# A nanobody against a Sphingomonadales acyl carrier protein

A lone phenylalanine, set in a loop, is the only aromatic residue at this site on an acyl carrier protein from Sphingomonadales. The rest is largely helical and mixes aliphatic side chains with acidic ones.

Target sequence: MSSDPQTGSVVETSATDTDATLRAILRDVLALDAAKVASFDADTGLFGYLPELDSMAVAGLLTEMEDRLDIIIDDDEVDGEMLETYGALLAFSEAKRGQ

Starting nanobody: DVQLVESGGGLVQAGGSLRVSCAASGRYFSALDIGWFRQAPGKEREFVAAISSRGGSTYYADSVKGRFTISRDSAKNTVYLQMNSLKPEDTAVYYCAAVFLLDGDLITNEDEYDYWGQGTQVTVSS

Every structure here is modelled, and every change in binding is a computer's estimate rather than a measurement. Numbering runs sequentially along each chain. Mutations are always in the nanobody, whose binding loops are CDR1, CDR2 and CDR3. Each variant is built on and compared with the baseline, the best design so far.

## CDR1 and CDR3 on the helical face

Problem: What does Y28R, in CDR1, do to the starting design?

Solution: It is predicted to weaken binding. The binder's Tyr28 rests on target Ala59, Leu62, Asp75 and Val78, and hydrogen-bonds to Glu66 and, through the backbone, Asp75. With arginine, no reliable pose emerges. Despite the acids nearby, this spot seems to need a ring more than a positive charge.

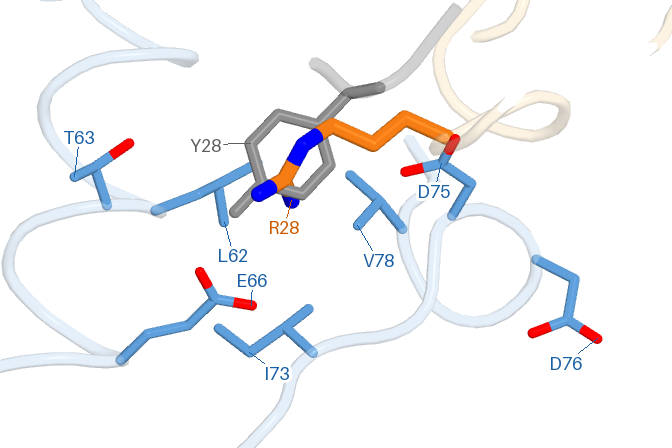
Y28R near target Leu62, Glu66, Asp75 and Val78, with the old side chain gray, the new one orange and target residues blue. In every panel, a dashed line is a polar contact in that particular model; the discussion ignores those that don't recur across predictions.

Problem: What if F29Y in CDR1 and F100Y in CDR3 each add a hydroxyl?

Solution: Predicted binding is about unchanged, so the baseline stays. Binder Tyr100 keeps phenylalanine's backbone hydrogen bond to target Ser55 and its packing on Ser55, Val58 and Ala59. Binder position 29 loses its backbone bond to target Asp75, while Tyr28 stops packing on Asp75 and Tyr115 leaves target Met56.

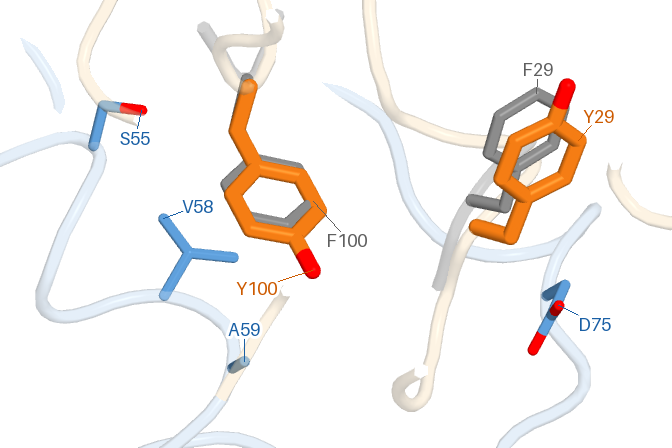
F100Y and F29Y with target Ser55, Val58, Ala59 and Asp75.

Problem: How do R27E and A31R in CDR1 fare with L101F in CDR3?

Solution: The variant is a poorer predicted binder. In the baseline, binder Arg27 forms a salt bridge with target Glu66, Ala31 touches Val78, and Leu101 lies on Phe47, Val78 and Asp79. The variant has no dependable pose. Charge repulsion at 27 or crowding at 31 could be responsible, but no mutation can be singled out.

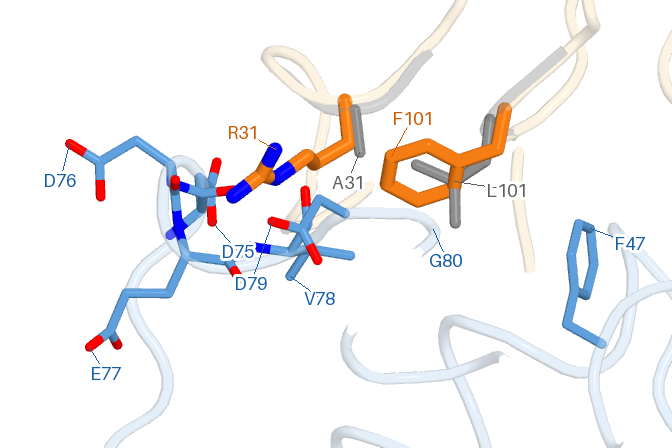
L101F and A31R, laid onto the earlier design's pose, near target Phe47, Asp75 and Val78.

Problem: What follows from Y28E in CDR1 plus V99S and Y115K in CDR3?

Solution: The trio underperforms in silico. Its placement is uncertain, and it gives up both the binder's Tyr28 ring and Tyr115, which packs on target Met56 and hydrogen-bonds to its backbone. Binder Val99 only grazes target Ser55, so trading the rings for charges is the likelier cause.

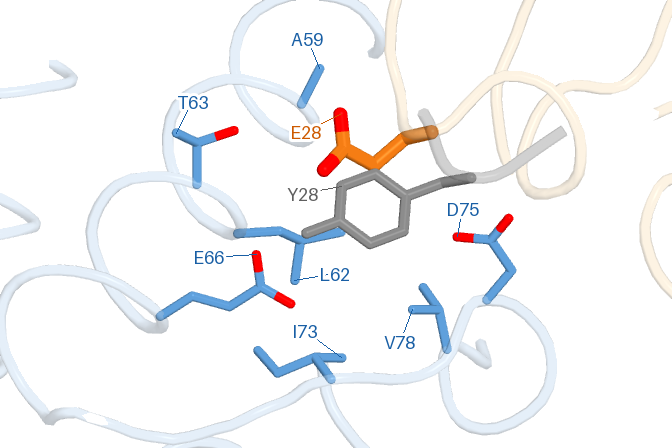
Y28E beside target Ala59, Leu62, Glu66 and Val78.

Problem: How does the larger ring of Y28W compare?

Solution: This is a better predicted binder and becomes the baseline. Binder Trp28 keeps tyrosine's packing partners and backbone bond, packs against target Glu66 instead of hydrogen-bonding to it, and bonds to the Ile73 backbone. Binder Ser30 gains a hydrogen bond to target Asp75. The broad indole probably covers the nonpolar patch more fully.

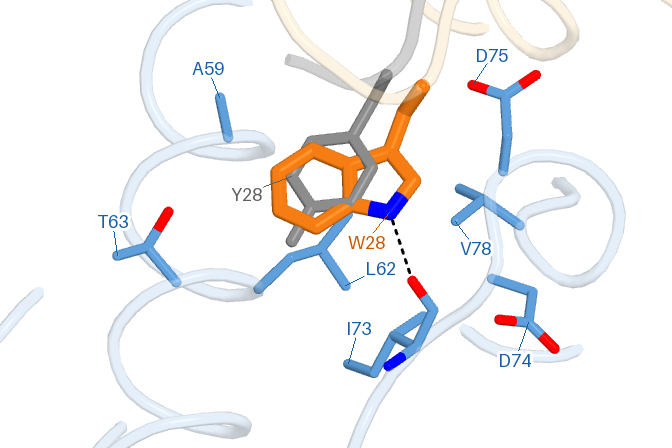
Y28W among target Ala59, Leu62, Ile73, Asp75 and Val78.

Problem: Can R27K supply CDR1's positive charge equally well?

Solution: Lysine is predicted to weaken binding. It keeps the salt bridge to target Glu66 but lacks the hydrogen bond that Arg27 makes to the Ile73 backbone in this baseline. Binder Trp28 also loses its backbone bond to target Asp75, although Arg54 gains a bond to the Asp76 backbone. Arginine's forked tip may serve neighboring partners more easily.

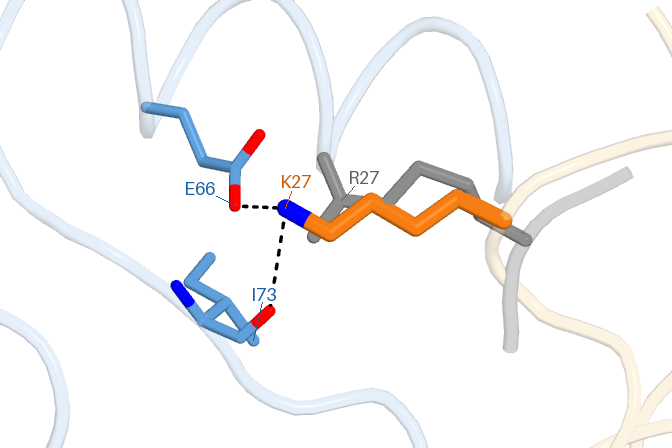
R27K with target Glu66 and Ile73.

## The Phe47 patch and the neighboring helices

Problem: What comes of pairing R54L in CDR2 with L101M in CDR3?

Solution: The pair underperforms in silico. In the baseline, binder Arg54 only brushes target Gly80, while Leu101 sits on Phe47, Asp79 and Gly80. The variant cannot be placed confidently. Methionine may fit less snugly, or removing a positive charge may matter near so many acids.

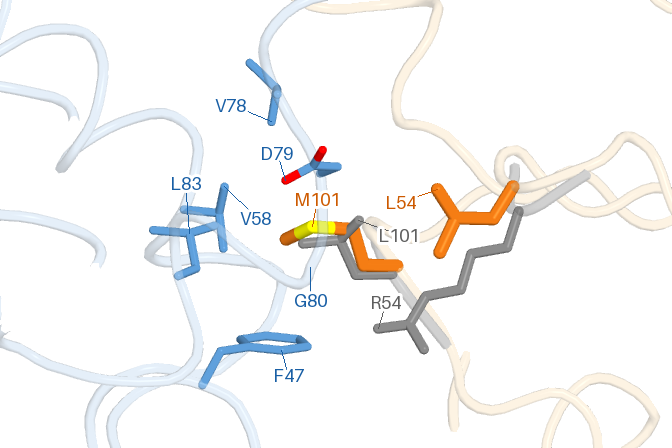
L101M and R54L near target Phe47, Val78, Asp79 and Gly80.

Problem: What is the effect of F100D in CDR3?

Solution: It is predicted to weaken binding sharply. Binder Phe100 lies against target Ser55 and Val58, with a backbone bond to Ser55, whereas the aspartate variant finds no convincing pose. A short, charged side chain presumably cannot replace a ring covering a helix surface.

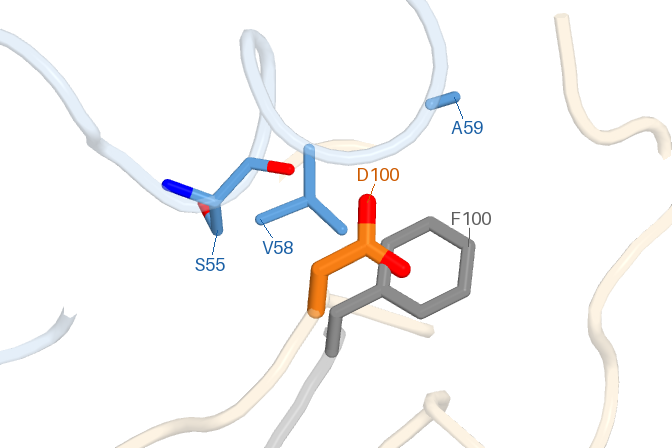
F100D facing target Ser55, Val58 and Ala59.

Problem: How does R54F in CDR2 do alongside L101V in CDR3?

Solution: The result is a much poorer predicted binder. No trustworthy pose remains. Valine may be too short to reach target Phe47 as leucine does, but the binder also loses Arg54, so the cause is unresolved.

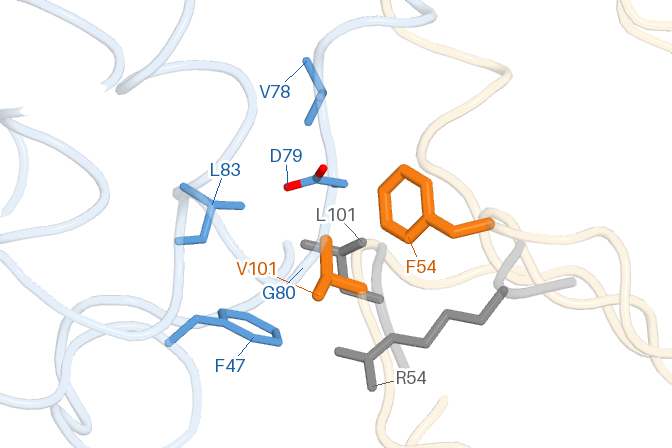
L101V and R54F near target Phe47, Asp79, Gly80 and Leu83.

Problem: What happens with W28H and F29R in CDR1 plus D114Y in CDR3?

Solution: This variant underperforms badly in silico. Its pose is unresolved. Histidine offers a smaller, more polar ring to the patch around target Leu62, which may hurt. However, the variant also replaces binder Phe29, backbone-bonded to target Asp75, and Asp114, which bonds to Ser55 and touches Met56.

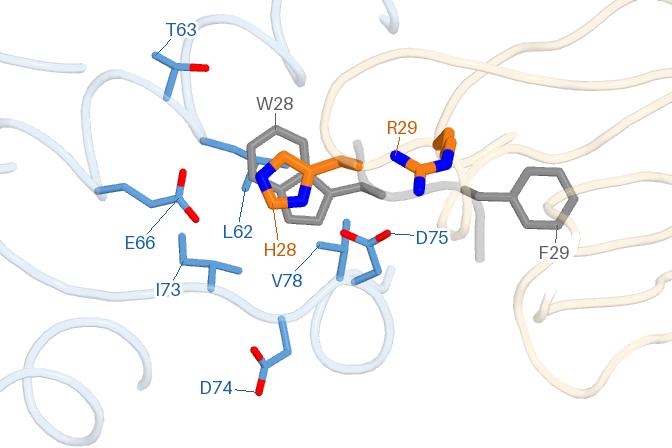
W28H and F29R near target Leu62, Glu66, Asp75 and Val78.

Problem: What does W28E do on its own?

Solution: It is predicted to weaken binding greatly. The binder's indole no longer covers target Ala59, Leu62 and Val78, and the model cannot settle on a pose. Glutamate would bring a negative charge onto nonpolar surface flanked by target Glu66 and Asp75, a likely mismatch on both grounds.

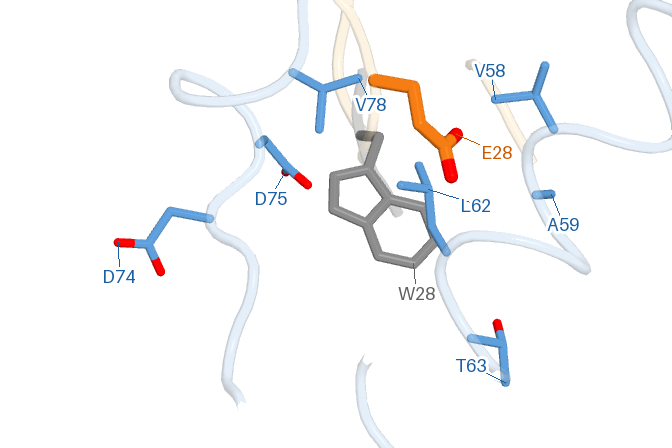
W28E with target Ala59, Leu62, Asp75 and Val78.

Problem: How do R27Y in CDR1 and F100L in CDR3 perform together?

Solution: They make a far poorer predicted binder. The binder gives up its salt bridge to target Glu66 and its ring on Ser55 and Val58, and has no secure pose. Either loss could account for the drop.

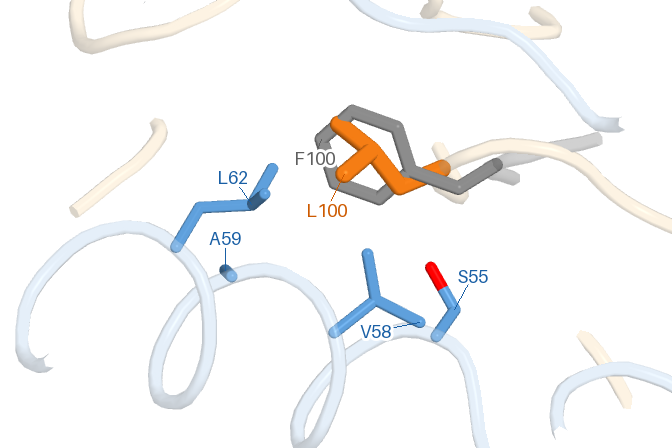
F100L beside target Ser55, Val58, Ala59 and Leu62.

Problem: What results from L101F, E110P and D114A, all in CDR3?

Solution: The combination outperforms the baseline in silico and replaces it. Binder Phe101 keeps leucine's contacts with target Phe47, Asp79 and Gly80, and extends to Val58, Val78 and Leu83. Position 110 has no steady contact before or after. Binder Ala114 gives up aspartate's bond to target Ser55 and only skims Met56, while Trp28 and Ser30 lose their bonds to Asp75.

Fuller packing at 101 is a plausible explanation, as is shedding negative charge near an acidic target. If the ring helps, the earlier variant containing L101F probably suffered from its other mutations.

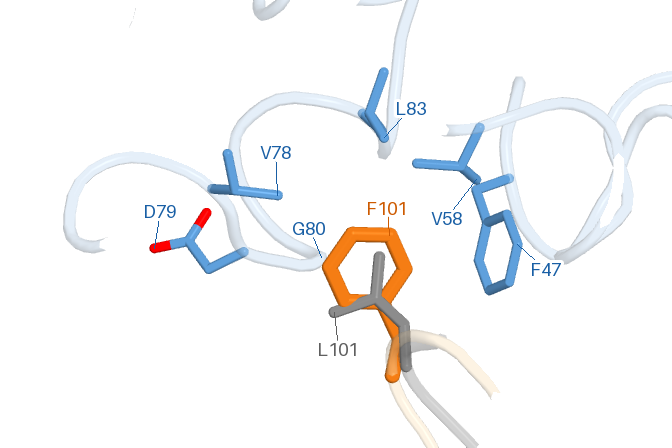
L101F among target Phe47, Val58, Val78, Asp79, Gly80 and Leu83.

## The aromatic contacts and the interface rim

Problem: What do W28F in CDR1, G55T in CDR2 and A114S in CDR3 achieve?

Solution: The variant performs about the same in silico and is not kept. Binder Phe28 retains target Ala59, Leu62, Asp75 and Val78, trading Thr63 and Glu66 for Ile73. Binder Phe29 gains a backbone bond to target Asp75, and Ser114 packs on Met56. The binder's position 55 has no steady contact either way.

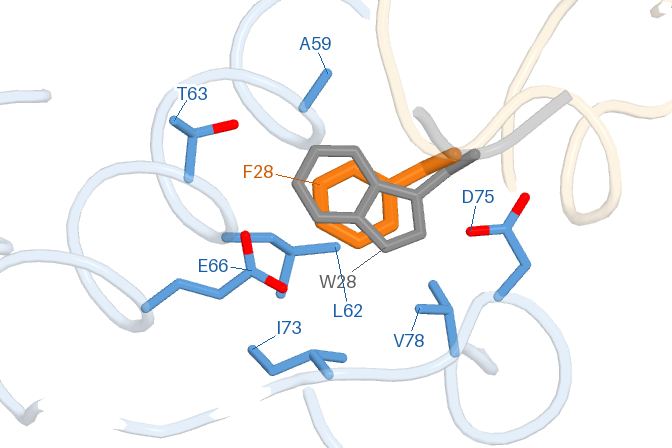
W28F with target Ala59, Leu62, Thr63, Glu66, Ile73 and Val78.

Problem: What if W28F comes with L106Y in CDR3 instead?

Solution: This pairing is predicted to strengthen binding, and both mutations enter the baseline. Binder Phe28 shifts its packing as before and Phe29 again bonds to target Asp75, while Arg27 loses its bond to the Ile73 backbone. Neither leucine nor tyrosine at 106 steadily touches the target, so contacts do not explain why this variant does better than the previous one.

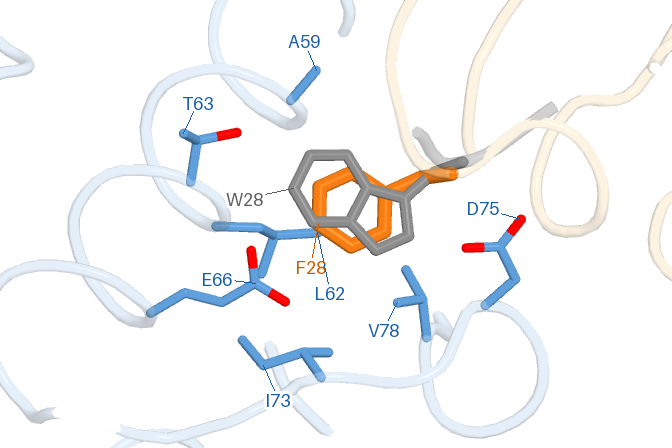
W28F near target Leu62, Ile73, Asp75 and Val78.

Problem: How does this baseline respond to F29Y, F100Y and F101L?

Solution: It becomes a much poorer predicted binder. Both tyrosines preserve the contacts of the phenylalanines they replace, but binder Leu101 no longer reaches target Val58, Val78 or Leu83. Since the tyrosine pair was roughly neutral in the starting design, losing the ring at 101 is the likeliest cause.

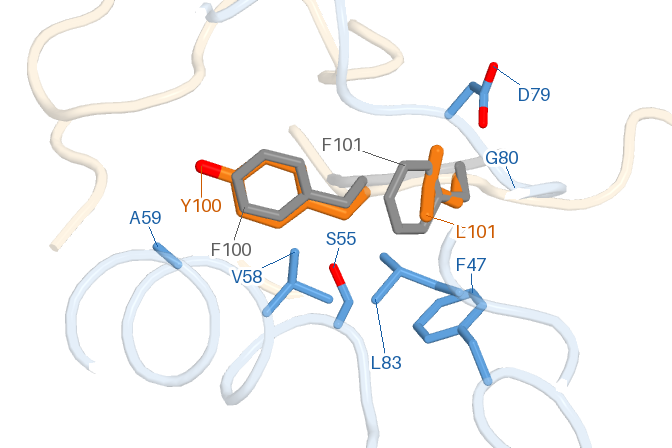
F101L and F100Y with target Phe47, Ser55, Val58 and Leu83.

Problem: Does G55D in CDR2 make a difference?

Solution: Predicted binding holds about level, and glycine stays. Neither residue makes steady contact, which may be why an added acid is tolerated here. Binder Arg27 regains its bond to the target's Ile73 backbone and Ala114 packs on Met56, with no clear benefit.

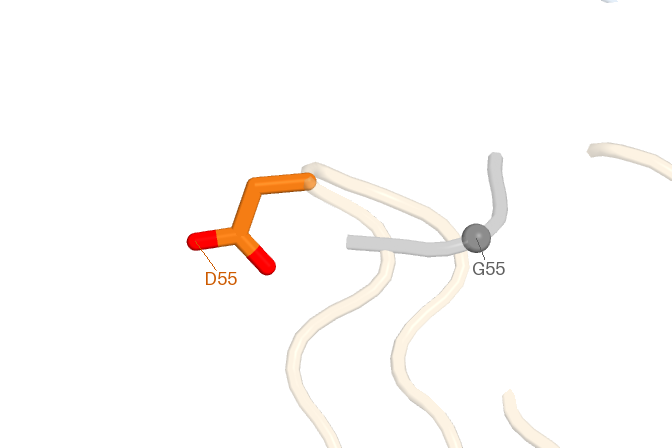
G55D, with the old binder laid onto the new pose and no target residue close enough to draw.

## What the target wants

The best design carries Y28F, L101F, L106Y, E110P and D114A. It is a far better predicted binder than the starting nanobody, with a moderately confident modelled interface.

Final nanobody: DVQLVESGGGLVQAGGSLRVSCAASGRFFSALDIGWFRQAPGKEREFVAAISSRGGSTYYADSVKGRFTISRDSAKNTVYLQMNSLKPEDTAVYYCAAVFFLDGDYITNPDEYAYWGQGTQVTVSS

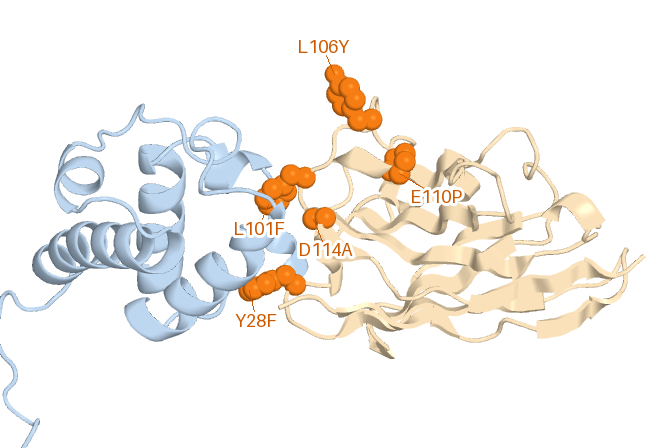
The final complex, with the target pale blue, the binder pale orange and side chains that differ from the start as orange spheres.

The predictions favor aromatic rings at binder positions 28, 100 and 101. Position 28 suits phenylalanine or tryptophan over target Ala59, Leu62 and Val78. Position 100 takes phenylalanine, or apparently tyrosine, against Ser55, Val58 and Ala59. At 101, phenylalanine spans the patch formed by Phe47, Val58, Val78 and Leu83, although it is never tested alone.

Around these rings, the predictions favor arginine over lysine at binder position 27, paired with target Glu66. The best design also keeps CDR1's backbone bonds to target Asp75, binder Arg54 bonded to the backbone of Asp76 and Val78, and binder Tyr115 on Met56. Binder positions 55 and 114 appear more forgiving.

The clearest thing to avoid is a charged side chain at 28 or 100. Replacing Arg27 or Arg54, or shrinking the ring at 101, also looks risky, though most of that evidence comes from combined mutations.